The target is a nuclear transport factor 2 family protein from Mycobacteriales, and the sequence shown may be just one of its domains. The binder is an antibody Fv, a heavy-chain variable domain paired with a light-chain one. Everything said here about structure or binding is computed; nothing has been measured.

Target sequence: MTLDLRHIASMFYDAVAGGDVPALREVVSSSFAEDAWLRRPESLPGGGVCDGRDHILAFMEKAVGKVPLVVRAIDVNGAGTEAYAHIEITLGETSTSALEWWSYAGGQVVSVKAFYWDTAAMVGAG

Starting binder, heavy-chain then light-chain: VH: EVQLVESGGGLVQPGGSLRLSCAASGFAISEYIMHWVRQAPGKGLEWVAYINTDSGGTDYADSVKGRFTISADTSKNTAYLQMNSLRAEDTAVYYCSRNRRETGKPFLLKYWGQGTLVTVSS VL: DIQMTQSPSSLSASVGDRVTITCRASQAIDDKLAWYQQKPGKAPKLLIYAADILKSGVPSRFSGSGSGTDFTLTISSLQPEDFATYYCQSYYDGATFGQGTKVEIK

A model of the two together, with the target as the first chain:
Amino acid sequence: MTLDLRHIASMFYDAVAGGDVPALREVVSSSFAEDAWLRRPESLPGGGVCDGRDHILAFMEKAVGKVPLVVRAIDVNGAGTEAYAHIEITLGETSTSALEWWSYAGGQVVSVKAFYWDTAAMVGAG
Amino acid sequence: EVQLVESGGGLVQPGGSLRLSCAASGFAISEYIMHWVRQAPGKGLEWVAYINTDSGGTDYADSVKGRFTISADTSKNTAYLQMNSLRAEDTAVYYCSRNRRETGKPFLLKYWGQGTLVTVSS
Amino acid sequence: DIQMTQSPSSLSASVGDRVTITCRASQAIDDKLAWYQQKPGKAPKLLIYAADILKSGVPSRFSGSGSGTDFTLTISSLQPEDFATYYCQSYYDGATFGQGTKVEIK
């Protein structure tokens, strides 16, 4: 079964926001390439690159249910190969908007890059 | 599925040359960094070389620099290792491996072929 | 250049034993460490990367720990199929392998 990128991203964010570890495991295991990567700003705790589906899952399982997240929009390009998710993320009492850039090829997610509007505020909110 | 098949190994005299091939299937090498790693009989693993198939950028272990050349032909989905001025200490099983280009960590070697034996002996 | 030193060079253990192999880097490599298993006549197989991330399909009796310069591979209950040589590898700034640890079943 090959899911489109919009559906995959939506399921991912629903699992994170809902604290649903089994759902997160399912979407990552079934829809991410084994050598997929996830990149967050190096300055953040746990920032940098998760190199591989197993690493992404281990990282995200630690985050599920601990960071409030609201999805504002998910825009997908006409070819279904790139998605841009506009989210709000809260750490402690500090919130920022973020843009997450998803890439999709061969029926699988190959990368996710996170760009935070106010990375400095997120470092301090620790 | 992902496969890496090495070939071209054999017996060669010191000072000779040999070209190894790594035929890839299940993925396009144009999206990857391709590596060669070797293992002398009864010994450990030694990284040999990589090529970034996009830029053509390469790097080599000091032990082979100037004698070995890594290359790739994306139209044939194959990486190559040209080995010149071979020495007895180059005797090893040669494995090819890959790493996804955009990770920034090109030396994590998740996939390995079965290897091809090169024997350098009089 | 980063150098990787494994300990011990070899060990003998019984089925069911807990086995621990250590690996030390000559400089800090963060968590950029991989563990491989190699059986005679076969290519190395990745077990663990990023110090403690278990590769999909690897049995849960394998685990890794450590950061910086000191790393450990643990097999919690040794099985007959775990007879092999194990290598650590730094991928911090190049590919550097430890000399290997041969695990023999008594």

Residues are numbered sequentially along each chain. The site on the target is a mostly acidic patch with a greasy centre. E34, D35, D51 and D54 supply negative charge, W37, V49 and V110 supply nonpolar surface, and R39, R53, H55 and K113 lie among them. In the starting model, the long CDR-H3 loop covers much of this patch: heavy-chain R98 and R100 form salt bridges with target D35, E102 and T103 rest against W37, and K110 and Y111 hydrogen-bond at D51 and E34. The light-chain covers the D54 and H55 edge with Y49, I53 and S56.

Each variant below is judged against the reference, meaning the best design so far. The starting design is the first reference. Try to guess each answer before reading it.

What happens with heavy-chain R100N + light-chain Y49T, which shorten a charged CDR-H3 side chain and remove an aromatic ring from the framework beside CDR-L2?

Prediction: predicted affinity is much lower, and the reference stays. Heavy-chain R100 had a salt bridge and a hydrogen bond to target D35 and lay against V110, while light-chain Y49 covered D54 and H55. The variant has no reliable modelled pose, so its new contacts can't be read. Both replacements are smaller, which probably costs contact, but the two effects can't be separated.

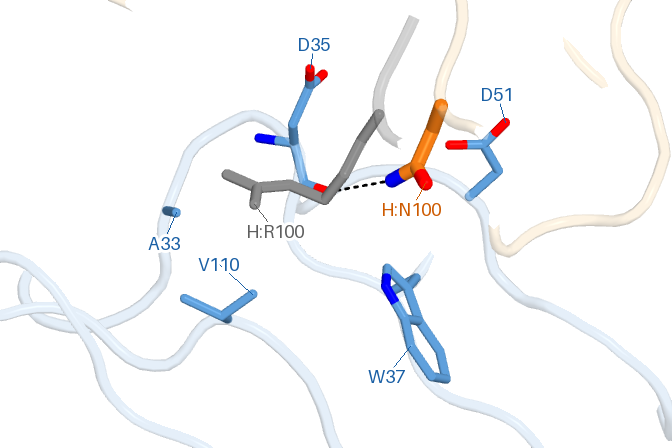
Heavy-chain R100N, with the old side chain gray, the new one orange, and target residues A33, D35, W37, D51 and V110 blue. The close-ups each come from a single predicted structure, whose polar contacts are dashed; the text follows the consensus of the predictions, so the two can differ.

What if the edits are heavy-chain P106R + light-chain D93N, a new positive charge in CDR-H3 and a lost negative one in CDR-L3?

Prediction: predicted binding is weaker, so neither edit is kept. Neither original residue has a steady target contact. R106 gains a salt bridge with target E42, while N93 still touches nothing steadily. Nearby, heavy-chain T103 shifts from W37 to V49. Perhaps the new charge pair doesn't repay that rearrangement, though the contacts don't settle it.

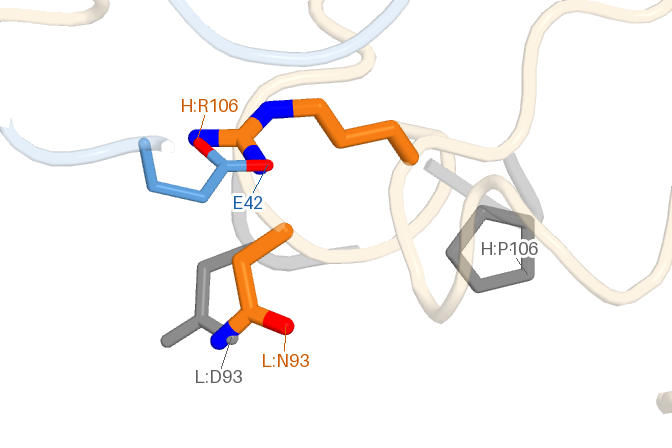
Heavy-chain P106R + light-chain D93N, with the old binder laid onto the new pose and target residue E42 drawn.

Now heavy-chain K110F + light-chain D93N: how does swapping a charged CDR-H3 side chain for an aromatic one, alongside the same CDR-L3 edit, turn out?

Prediction: predicted affinity is higher, and both edits enter the reference. K110 made a hydrogen bond to the backbone of target D51; F110 instead lies against E34, D35 and G52. Light-chain Y49 also gains contacts at G52 and D54, while heavy-chain Y32 and R100 lose some at D35. The broad aromatic ring likely offers more contact surface, but D93N came along, so F110 can't take sole credit.

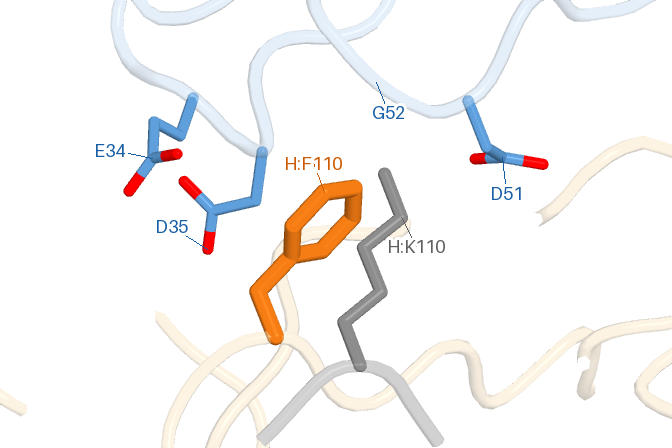
Heavy-chain K110F, with target residues E34, D35, D51 and G52 drawn.

Could smaller or reshaped greasy side chains serve as well? This variant is heavy-chain L108I + F110V, both in CDR-H3.

Prediction: predicted affinity falls a long way, and the reference is unchanged. L108 had only a light contact with target D51, whereas F110 covered E34, D35 and G52. No dependable pose emerges for the variant. Valine is smaller than phenylalanine and has no ring, so lost coverage is a plausible cause, although L108I may contribute.

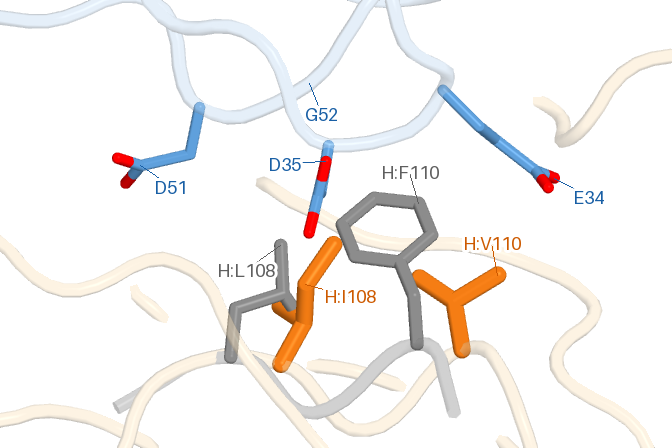
Heavy-chain L108I + F110V, with target residues E34, D35, D51 and G52 drawn.

Heavy-chain P106R returns, this time alone and with F110 already in place. Does the setting matter?

Prediction: predicted binding is stronger, and R106 joins the reference. P106 only grazed target D51. R106 forms a salt bridge with D51 and lies along V49 and D51, despite sitting near the like-charged R39. Opposite charges attract, which probably explains the gain. In the earlier variant, this arginine paired with E42 instead.

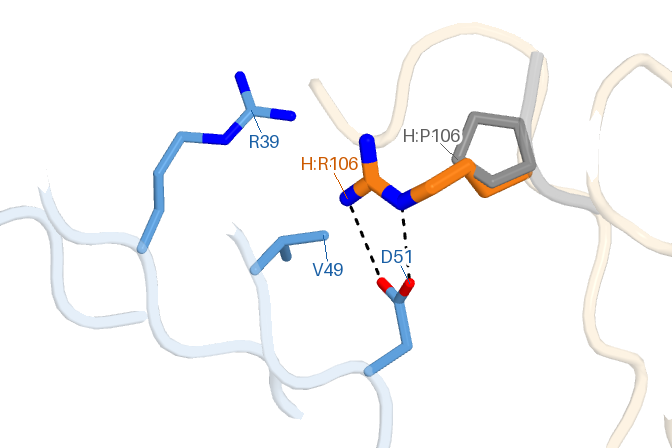
Heavy-chain P106R, with target residues R39, V49 and D51 drawn.

How does the design respond to heavy-chain R98G + light-chain S56T, a deleted side chain in CDR-H3 and a slightly larger one in CDR-L2?

Prediction: predicted affinity is far lower, so both edits are dropped. Heavy-chain R98 held a salt bridge with target D35, and light-chain S56 used its backbone to hydrogen-bond D54. The variant's pose is too uncertain to show what replaces them. Glycine has no side chain to pair with D35, a likely part of the loss, but S56T isn't ruled out.

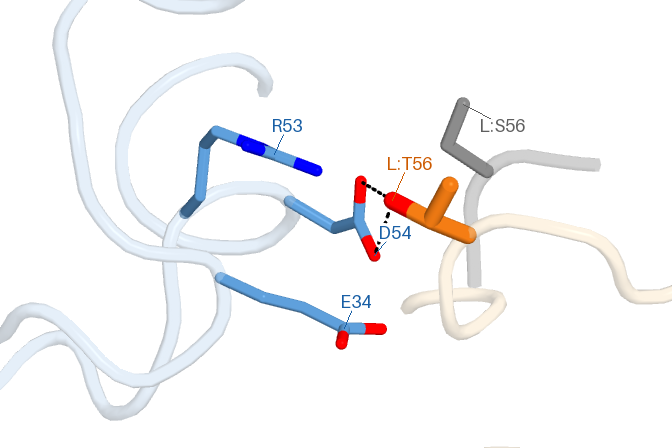
Light-chain S56T, with target residues E34, R53 and D54 drawn.

What about heavy-chain E102D + F110K, which shortens an acid and puts a lysine back in CDR-H3?

Prediction: predicted binding is much weaker, and the reference holds. E102 lightly touched target W37 and R39; D102 touches only W37. F110 gives up its contact with E34, D35 and G52, and K110 gains a salt bridge and a backbone hydrogen bond at E34. Heavy-chain R100 also regains its salt bridge with D35. New charge pairs evidently don't make up for what is lost, perhaps including the ring's nonpolar surface.

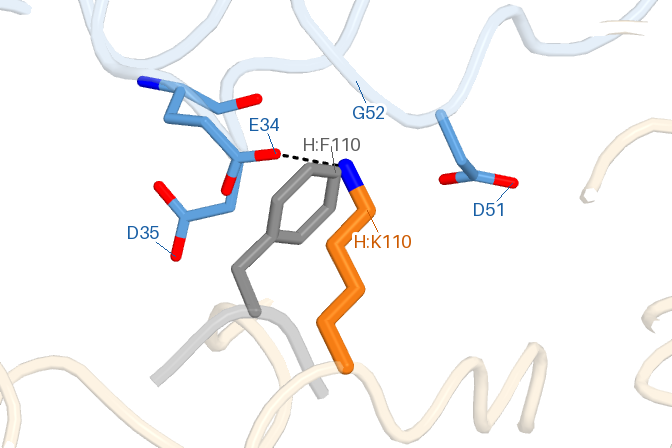
Heavy-chain F110K, with target residues E34, D35, D51 and G52 drawn.

And heavy-chain R106G + F110K, which undoes one CDR-H3 edit and removes the side chain of another?

Prediction: predicted affinity drops sharply, and neither edit is kept. G106 has no steady target contact, so the salt bridge between R106 and target D51 is gone. K110 goes back to hydrogen-bonding the backbone of D51 and no longer covers E34, D35 and G52. Loss of both charge pairing and aromatic surface fits the result, though their shares are unknown.

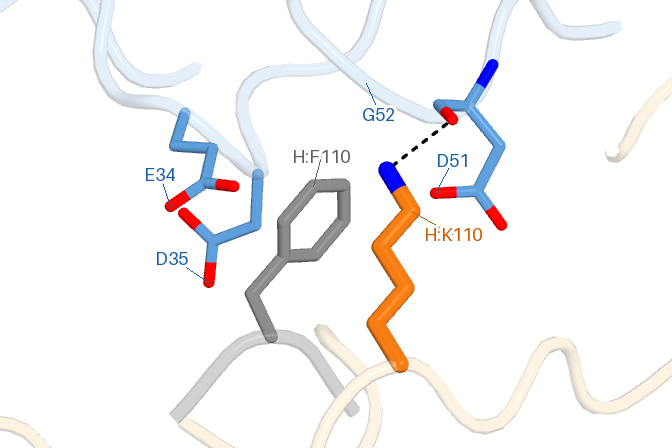
Heavy-chain F110K, with target residues E34, D35, D51 and G52 drawn.

Does a polar side chain help at the light-chain edge? The single edit is light-chain A50N, in CDR-L2.

Prediction: predicted affinity is essentially unchanged, and the reference keeps A50. The alanine rests against target H55; the asparagine does too and adds a hydrogen bond to it. One possible reading is that the extra bond is offset by the cost of stripping water from a polar group.

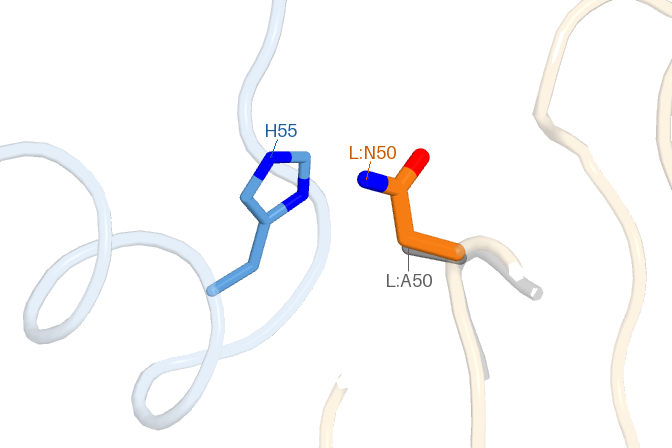
Light-chain A50N, with target residue H55 drawn.

What follows from heavy-chain N99R + R100Q, which moves the positive charge one place along CDR-H3?

Prediction: predicted affinity rises, and both edits enter the reference. N99 made only slight contact with target D35, and R99 has no steady contact. R100 lay on W37 and V110; Q100 keeps those neighbors and adds contact and a hydrogen bond at D35. Heavy-chain E102 also gains a salt bridge with K113. Q100's polar contact may well help, but nothing separates it from N99R.

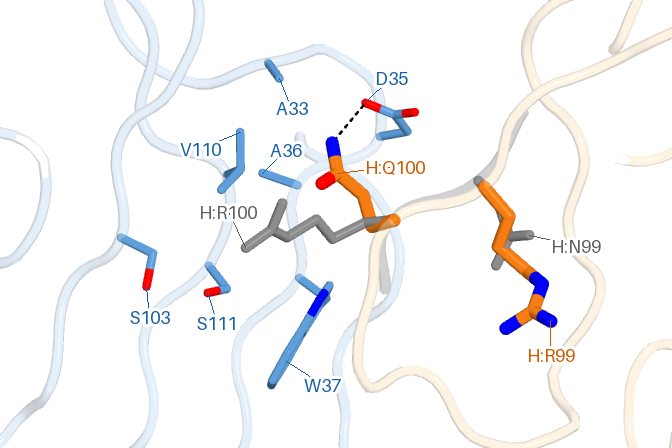
Heavy-chain N99R + R100Q, with target residues A33, D35, A36, W37, S103, V110 and S111 drawn.

Is the side chain at light-chain position 56 important? The edit is S56N, in CDR-L2.

Prediction: predicted binding is about the same, so S56 stays. Both residues hydrogen-bond target D54 through their backbone. Since that contact doesn't come from the side chain, it makes sense that this swap changes little.

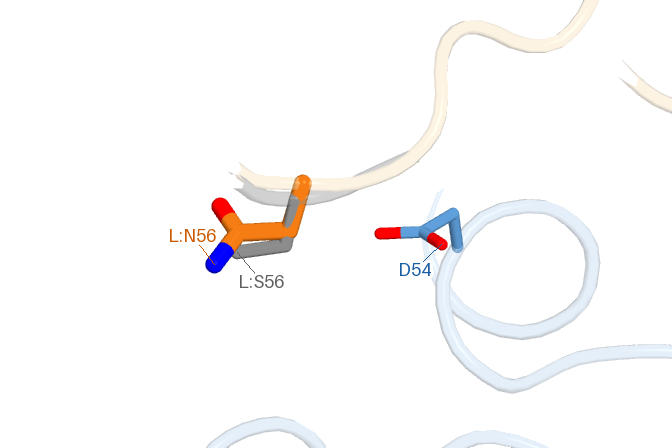
Light-chain S56N, with target residue D54 drawn.

How about heavy-chain R101S + light-chain A50M, a smaller CDR-H3 residue with a larger CDR-L2 one?

Prediction: predicted affinity is much lower, and the reference is unchanged. R101 hydrogen-bonds target W37 through its backbone, and A50 rests on H55. The variant lacks a trustworthy pose. Serine also has a backbone that could bond, so the known contacts don't explain the loss or show which edit drives it.

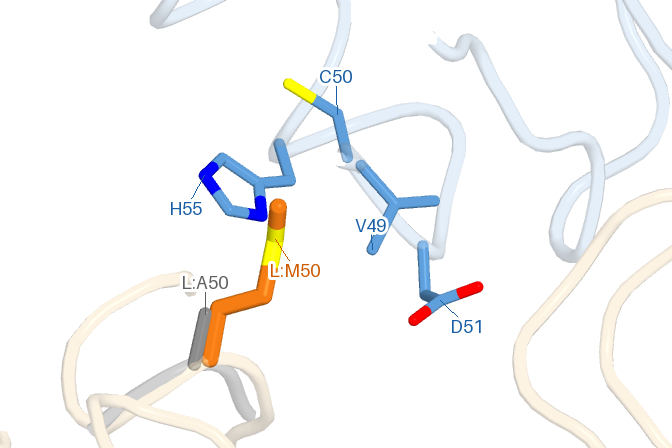
Light-chain A50M, with the variant laid onto the earlier design's pose and target residues V49, C50, D51 and H55 drawn.

Suppose the charge at heavy-chain position 106 is reversed, with R106D as the only edit. What then?

Prediction: predicted binding is weaker, and R106 remains. The arginine had a salt bridge with target D51 and lay along V49; D106 loses both and sits near D51 with the same charge. Heavy-chain E102 gains a backbone hydrogen bond to R39, and light-chain Y49 gains contact with H55, without rescuing the prediction. Repulsion between two acids is the likely reason.

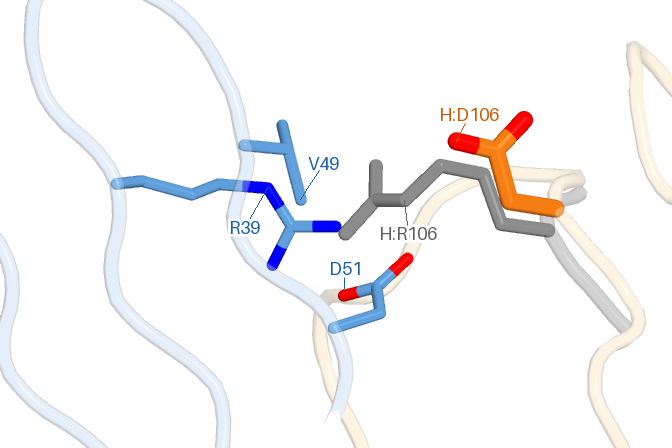
Heavy-chain R106D, with target residues R39, V49 and D51 drawn.

What if two CDR-H3 positions go back to their original residues, as heavy-chain Q100R + R106P?

Prediction: predicted affinity is far lower, and the reference stands. R100 still covers target W37 and V110 but loses Q100's contact and hydrogen bond at D35. P106 has no steady contact, so the salt bridge with D51 disappears. Fewer polar and charged contacts fit the drop, but the edits aren't tested apart.

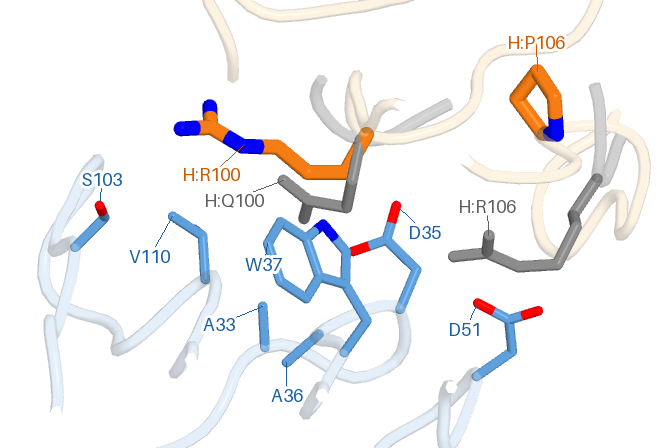
Heavy-chain Q100R + R106P, with target residues A33, D35, A36, W37, D51, S103 and V110 drawn.

The best design overall is therefore the reference carrying heavy-chain N99R + R100Q + P106R + K110F and light-chain D93N. Its predicted affinity is far higher than that of the starting design, and its modelled interface is confident.

Final binder, heavy-chain then light-chain: VH: EVQLVESGGGLVQPGGSLRLSCAASGFAISEYIMHWVRQAPGKGLEWVAYINTDSGGTDYADSVKGRFTISADTSKNTAYLQMNSLRAEDTAVYYCSRRQRETGKRFLLFYWGQGTLVTVSS VL: DIQMTQSPSSLSASVGDRVTITCRASQAIDDKLAWYQQKPGKAPKLLIYAADILKSGVPSRFSGSGSGTDFTLTISSLQPEDFATYYCQSYYNGATFGQGTKVEIK

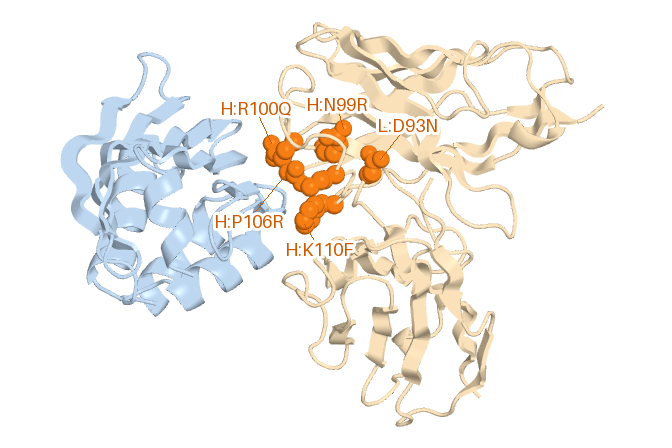
The whole final complex, with the target pale blue, the binder pale orange, and side chains that differ from the start shown as orange spheres.

What does this target want from a binder? The predictions favor a CDR-H3 that pairs charge with the acidic patch and also covers its nonpolar surface. The clearest lesson is at heavy-chain 106, where single edits favor arginine beside target D51 over proline or aspartate. That benefit appears with F110 in place; with K110 and light-chain N93, the same arginine looks unfavorable.

At heavy-chain 110, the predictions favor a broad aromatic side chain against E34, D35 and G52. Valine and lysine both do worse there, though always beside another edit. At 100, glutamine suits D35, W37 and V110, with the caveat that it arrived with R99. Keeping R98 for its salt bridge with D35 seems prudent, as does keeping E102 near W37 and K113, but neither is tested alone.

On the light-chain, Y49 and I53 cover the D54 and H55 edge, and K55 pairs with E34. Position 50 tolerates alanine or asparagine, and 56 tolerates serine or asparagine. What the predictions advise against is an acid facing D51, trading the ring at 110 for a charge, and assuming that each added polar contact strengthens predicted binding.